Engineer: The target is thymidylate kinase from Mycoplasma.

Target sequence: MFIVIEGIDNSGKTTLINFLKNVLIDNPLILKKFSKVCFTSEPYGPKGETTKFIEISKAIFSKEYSISAETESLLFLAARNENLEIFIRPKLKENSLIICDRYFLSTLAYQAYLKKVDFNWLNLNMNFISNQLTPDLIFVIGITKEDWKRNINNKKKQKQLNKLDCLSYSFEELIEAYDWASKKLQEAGENIVSIPNSLSLLEKSNFIISKILDLSIK

Starting binder sequence: MRDDYEAKVEVELIGKNSIMFLVKSDRPLTDEELIEVLREAIGDRYDVDFENAEVFPDSDGVYYVAVPRR

Predicted structure:
Amino acid sequence: MFIVIEGIDNSGKTTLINFLKNVLIDNPLILKKFSKVCFTSEPYGPKGETTKFIEISKAIFSKEYSISAETESLLFLAARNENLEIFIRPKLKENSLIICDRYFLSTLAYQAYLKKVDFNWLNLNMNFISNQLTPDLIFVIGITKEDWKRNINNKKKQKQLNKLDCLSYSFEELIEAYDWASKKLQEAGENIVSIPNSLSLLEKSNFIISKILDLSIK
Amino acid sequence: MRDDYEAKVEVELIGKNSIMFLVKSDRPLTDEELIEVLREAIGDRYDVDFENAEVFPDSDGVYYVAVPRR
């Protein structure tokens, strides 16, 4: 089963995914259903993969030079292709539950909506790389503007002197981009599920597990 | 010190690999303060490794803490 978790930058997505790791490893219904629970992310790949994903990520996030939005899109798609070939496709053959941190929705929201890369070109390349492999569920994390601002302020206190993260896009621009991208994927038949913002971490995890188990009913 | 705040500890999940605690306090706590609260509340009731605990802030003064079992 291939599950994707999506959310705007500073939505608390990383905290939820790390929390979900702790809950899933001890869930008896999940462990009865799946041989393995596996985690990966874009553009970084699975834990323990270093060289190829590091080099691609360095090119995407370089402070030494700029790249075009089309080049950035192709680099994200290169990382996606490697993640599919070396990890996702092999693990799916092994009765695995795969949790992927960012996929289609992130590419559409950031590259197509915010950076104005041509949708038809990007969508064609995304679909070619996926080769009919689509997520079984796409979870979208909600966040309030107040909580989003708090998360940014906590980043600043902890060690971040990077002004660019705070000034790249407004909360409203990010929400608009994600809403647009979600609509595009829903029109294409993708199964998008919103996680209520008001839930605790445990409630959010139980909501995700409930949806996974509902799909896996035999 | 401990006299400048109050905290409550609940056991949320007991797993084979870890125990998930819920800590609620009347002010924000550091990771160090959270571990001290847990050591005091739990003692030796569970055979756990507090040095490898993982902290998950949920809301103001609310923390989930996953502590590996030995």

Analyst: Every structure here, like every gain, loss or lack of change, is a computational estimate rather than a measurement.

Engineer: The first candidate carries the binder mutations S18->Y and P57->I. How does it compare with our reference, the starting design?

Analyst: It is expected to be a far weaker binder. In the reference, S18 on strand 2 hydrogen-bonds to target D26, while P57 on strand 3 only grazes target T15 and L201. The candidate cannot be placed reliably on the target, and neither mutation can be blamed alone.

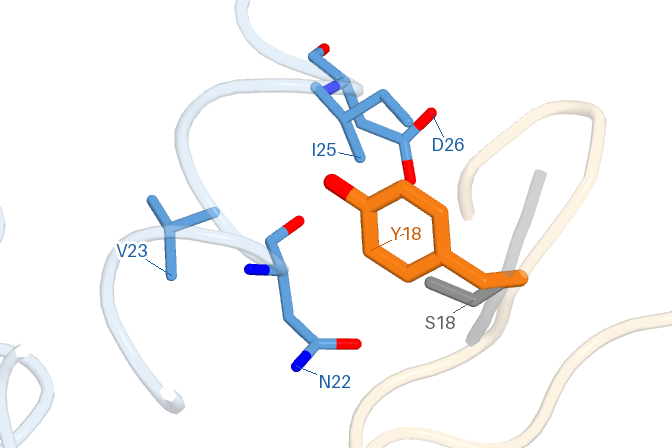
S18->Y is overlaid on the reference pose near target N22, V23, I25 and D26, with the old side chain gray, the new one orange and target residues blue. In every panel, a dashed line is a polar contact in that particular model; only those that persist from model to model count as bonds in the text.

Engineer: What about S18->E by itself?

Analyst: That is predicted to be deleterious. Glutamate only brushes target N22 and D26, and binder N17 loses a hydrogen bond to D26. A salt bridge appears between binder D60 and target R150, but does not compensate. Placing a negative charge beside the acidic D26 is a likely problem.

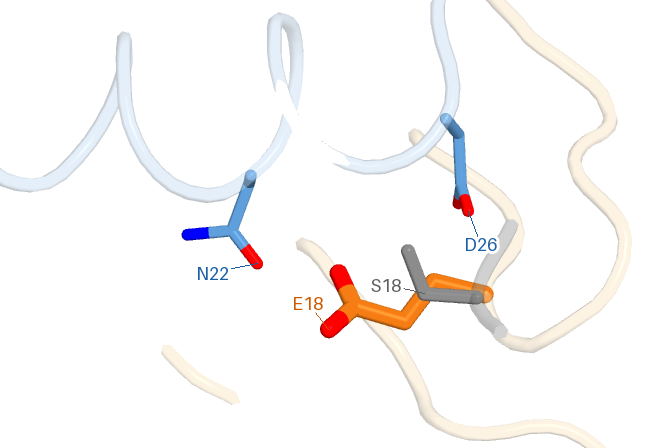
S18->E is shown with target N22 and D26.

Engineer: Further along strand 2, what does M20->V do?

Analyst: It is predicted to be neutral, so the reference stays. Valine rests against target F19 as methionine does. Binder N17 gains packing against target D26, while binder F56 loses contact with target N22.

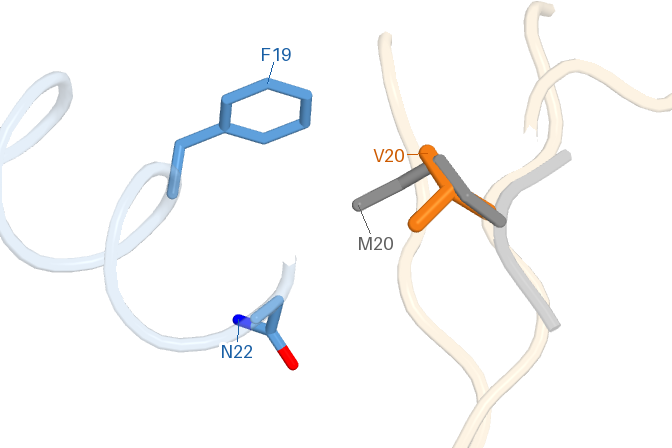
M20->V appears beside target F19 and N22.

Engineer: And M20->L?

Analyst: Leucine is predicted to be tolerated, but is not carried forward. It also meets target F19, while binder N17 adds packing and binder S18 a backbone hydrogen bond, both with target D26. The aromatic ring of F19 seems to accept hydrophobic partners of several shapes.

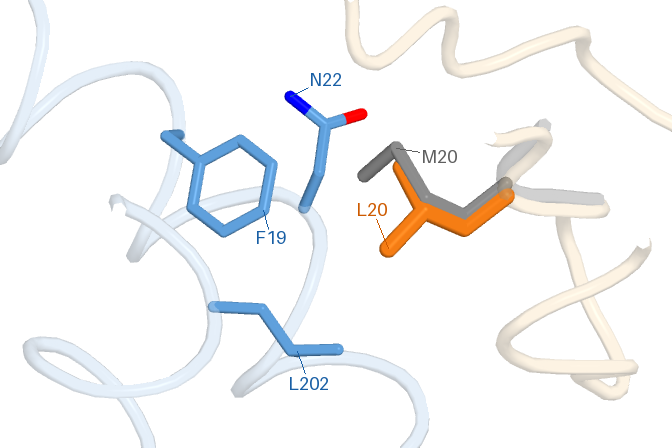
M20->L is drawn with target F19, N22 and L202.

Engineer: How does D58->L on strand 3 fare?

Analyst: The modelled interface deteriorates sharply. Aspartate lies against target S200 and L201 and hydrogen-bonds to the L201 backbone. With leucine, no dependable binding arrangement emerges. Its side chain cannot accept a hydrogen bond, which may leave that backbone group without a partner.

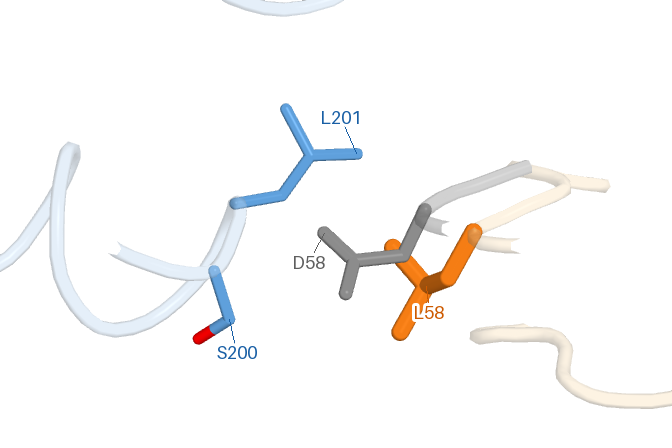
D58->L is shown near target S200 and L201.

Engineer: What if the mutation is D58->E?

Analyst: The predicted effect is neutral, and aspartate stays. Glutamate keeps the contact with target S200 and the hydrogen bond to the target L201 backbone, though not the packing against L201. This suggests that a carboxylate reaching the backbone matters more than exact side-chain length.

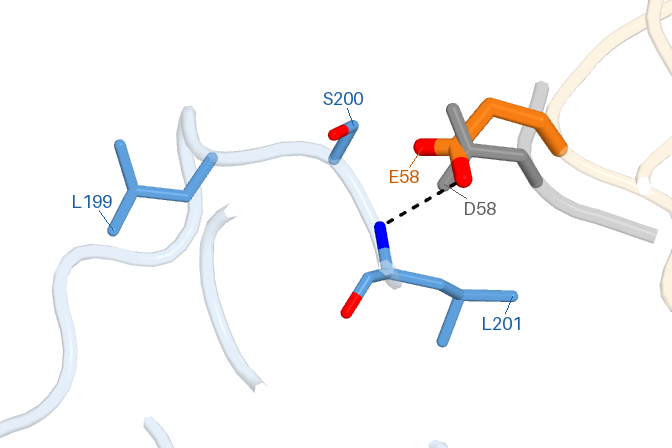
D58->E appears with target L199, S200 and L201.

Engineer: On strand 4, what happens with Y64->Q?

Analyst: It is predicted to be severely damaging. Tyrosine nestles against target F19, L201 and L202 and hydrogen-bonds to target S200. The glutamine candidate has no trustworthy placement. Glutamine can form hydrogen bonds, but probably cannot replace a broad ring on this hydrophobic patch.

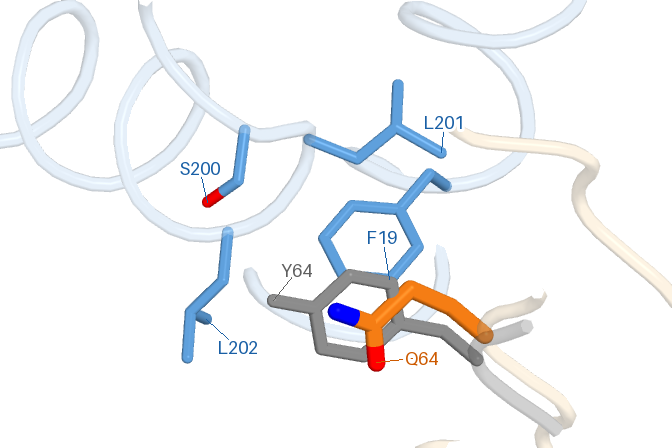
Y64->Q is drawn among target F19, S200, L201 and L202.

Engineer: And A66->H, on the same strand?

Analyst: This candidate is expected to be a weaker binder. Histidine touches target N22 as alanine does, but binder F56 loses its contact with that residue, and binder N17 loses a hydrogen bond to target D26. The larger side chain may disturb the surrounding fit.

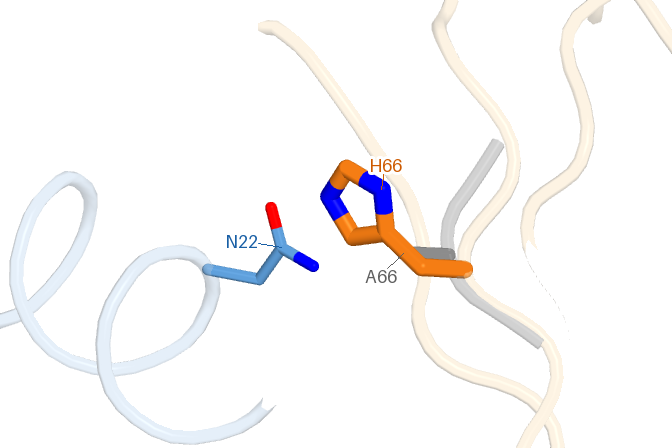
A66->H is shown beside target N22.

Engineer: What does S18->I give?

Analyst: The modelled interface improves, and this candidate becomes the reference. Serine's hydrogen bond to target D26 gives way to a backbone hydrogen bond, and binder N17 gains packing against D26. The hydroxyl thus appears dispensable. Isoleucine may help because beta-branched residues favor a strand conformation, and it brings no negative charge.

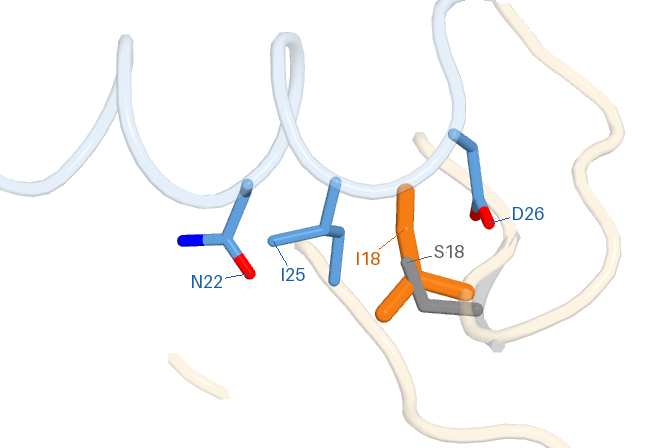
S18->I appears with target N22, I25 and D26.

Engineer: With I18 in the binder, how does D58->T do?

Analyst: It is predicted to be strongly deleterious. Threonine still touches target L201, but loses the bond to its backbone and the contact with target S200. Binder E12, L13 and F56 also lose their packing against target L202, V23 and N22, respectively. A short hydroxyl side chain seems a poor substitute for the carboxylate.

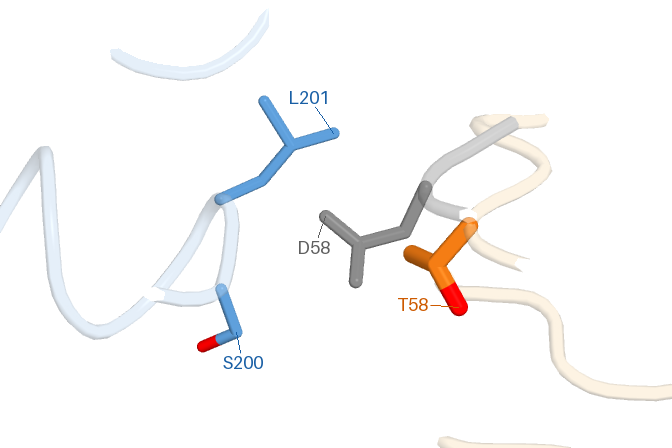
D58->T is drawn beside target S200 and L201.

Engineer: What about D58->L together with Y64->F?

Analyst: The pair is expected to make a much weaker binder, with no reliable bound arrangement. It removes the groups that hydrogen-bond to target S200 and the target L201 backbone. D58->L is already very damaging alone in the predictions, so phenylalanine's share is unknown.

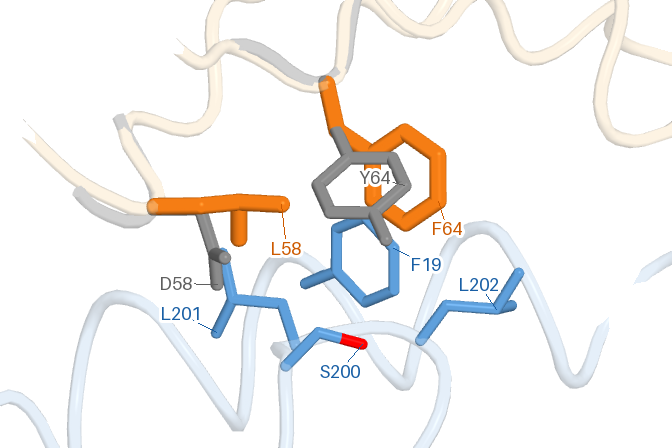
D58->L and Y64->F are overlaid on the reference pose near target F19, S200, L201 and L202.

Engineer: And D58->V with Y64->Q?

Analyst: That combination is predicted to be highly damaging, and its position on the target is uncertain. The binder gives up both the carboxylate that bonds to target L201 and the ring that covers target F19, L201 and L202. Either loss could contribute.

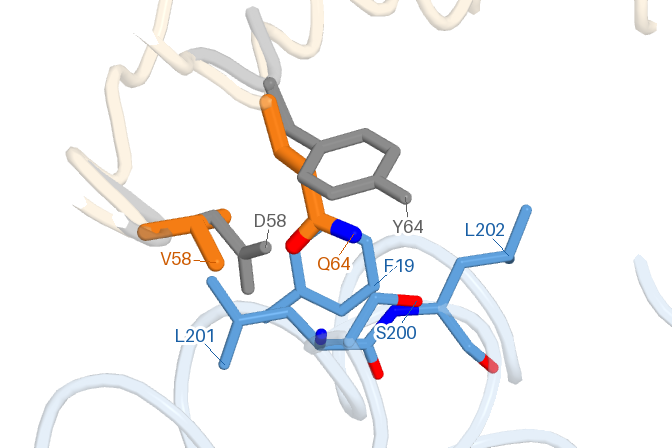
D58->V and Y64->Q are superimposed on the reference pose beside target F19, S200, L201 and L202.

Engineer: How does a candidate with I14->E and N17->Q compare?

Analyst: It is predicted to be advantageous, and both mutations join the reference. Binder position 14, on strand 1, has no persistent target contact before or after. In the loop, Q17 keeps asparagine's packing and backbone hydrogen bond with target D26, drops the other hydrogen bond, and reaches target I25. Binder F56 and Y64 lose packing against target N22 and S200, respectively. Glutamine's longer reach may help, but the credit cannot be divided between the mutations.

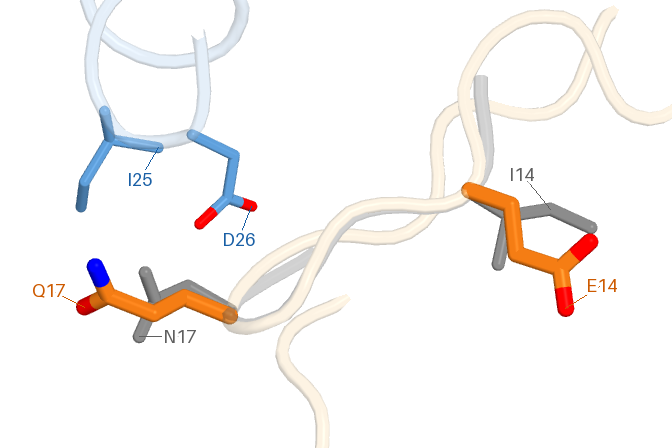
I14->E and N17->Q are shown with target I25 and D26.

Engineer: What follows from Y64->F and P68->L, both on strand 4?

Analyst: The modelled interface deteriorates greatly. F64 holds none of tyrosine's target contacts, and binder position 68 has no lasting contact either way. Binder Y63 instead meets target F19 and hydrogen-bonds to target S200, while binder A66 leaves target N22. The strand may shift to supply the missing hydroxyl, though replacing proline could also alter it.

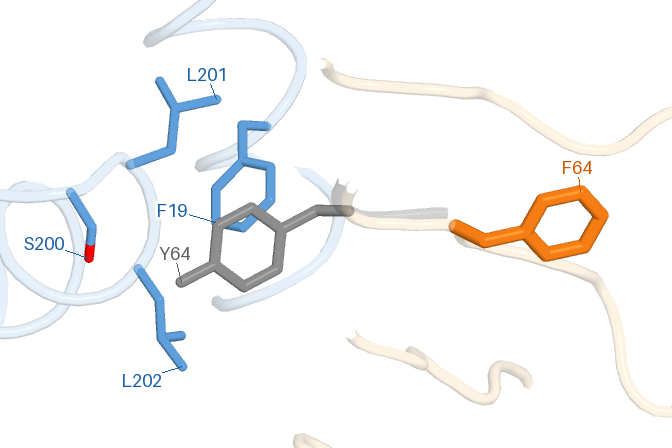
Y64->F appears with target F19, S200, L201 and L202.

Engineer: Back in the binder's loop, what about K16->R?

Analyst: The modelled interface is essentially unchanged, so lysine stays. Arginine preserves both the positive charge and the backbone hydrogen bond to target D26.

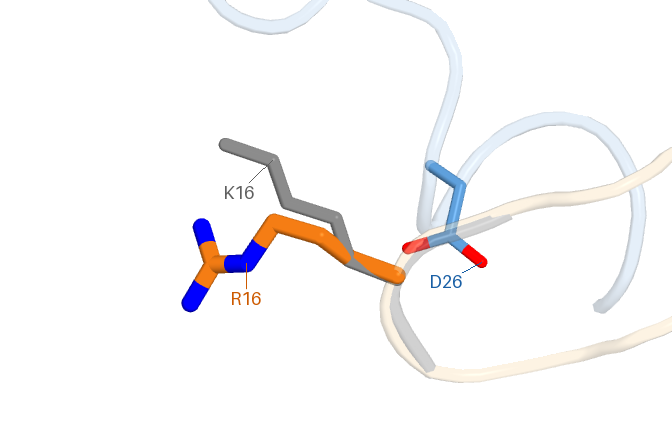
K16->R is drawn next to target D26.

Engineer: And K16->H?

Analyst: Histidine is predicted to be deleterious. The backbone hydrogen bond to target D26 persists, so the contacts do not explain this. Histidine is mostly uncharged at neutral pH, and a positive charge may be preferred near that aspartate.

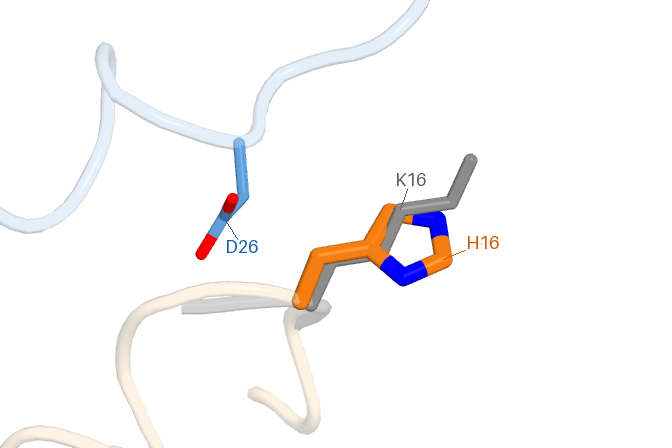
K16->H is shown next to target D26.

Engineer: What is the effect of A66->G?

Analyst: A weaker binder is expected. Glycine hardly reaches target N22, and binder I18 loses packing against target I25, although binder M20 and F56 pick up contacts with N22, and F56 with target T15. Taken with A66->H, this suggests that a methyl group suits the space. Glycine may also loosen the strand.

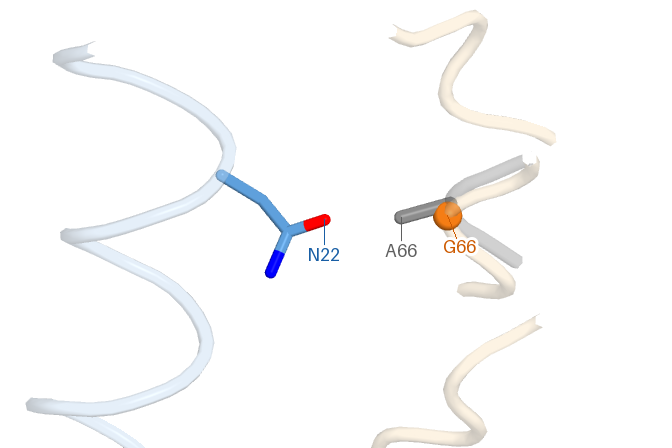
A66->G appears beside target N22.

Engineer: On strand 1, how does E12->K fare?

Analyst: It is predicted to be beneficial and enters the reference. Lysine leans on target L202 just as glutamate does, so the contacts offer no clear explanation. Its longer hydrocarbon stretch or reversed charge might contribute.

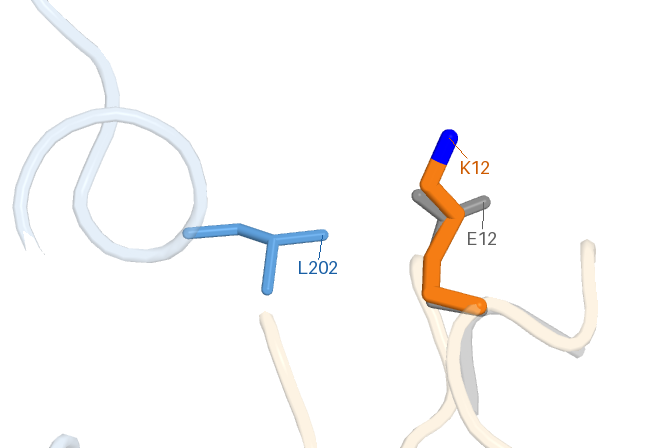
E12->K is drawn with target L202.

Engineer: Which design is best overall?

Analyst: The one combining E12->K, I14->E, N17->Q and S18->I. It is expected to be a far stronger binder than the starting design, and its interface is modelled with confidence.

Final binder sequence: MRDDYEAKVEVKLEGKQIIMFLVKSDRPLTDEELIEVLREAIGDRYDVDFENAEVFPDSDGVYYVAVPRR

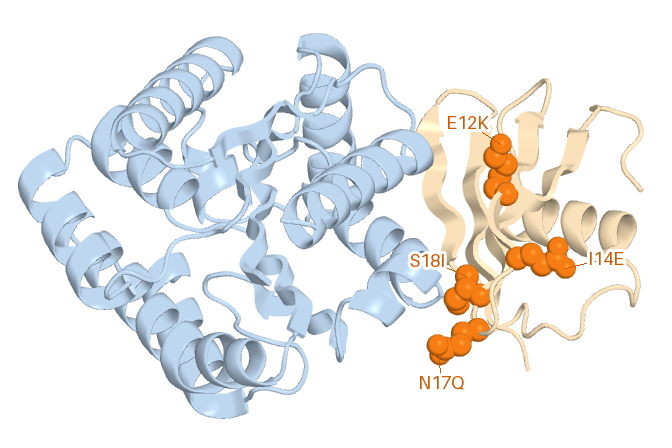
The whole final complex shows the target in pale blue and the binder in pale orange, with side chains that differ from the start as orange spheres.

Engineer: What does this target want from a binder?

Analyst: The predictions favor two anchors around target S200 to L202. One is a carboxylate at binder position 58, aspartate or glutamate, bonded to the target L201 backbone. The other is tyrosine at binder position 64, covering target F19, L201 and L202 while hydrogen-bonding to S200.

Near target I25 and D26, they favor backbone hydrogen bonds from binder positions 16 to 18, with lysine or arginine at 16 and isoleucine at 18. Glutamine at 17 is supported only together with glutamate at 14. Elsewhere on the binder, lysine suits position 12, alanine suits 66, and methionine, leucine or valine serves at 20. Binder L13 touches target V23, binder E54 hydrogen-bonds to target N22, and binder F56 meets target N18 and F19, but alternatives there are untested.

The predictions disfavor leucine or threonine at binder position 58, glutamine at 64, glutamate at 18, histidine at 16, and histidine or glycine at 66. Tyrosine at 18, valine at 58 and phenylalanine at 64 are also suspect, though each appears only alongside another mutation.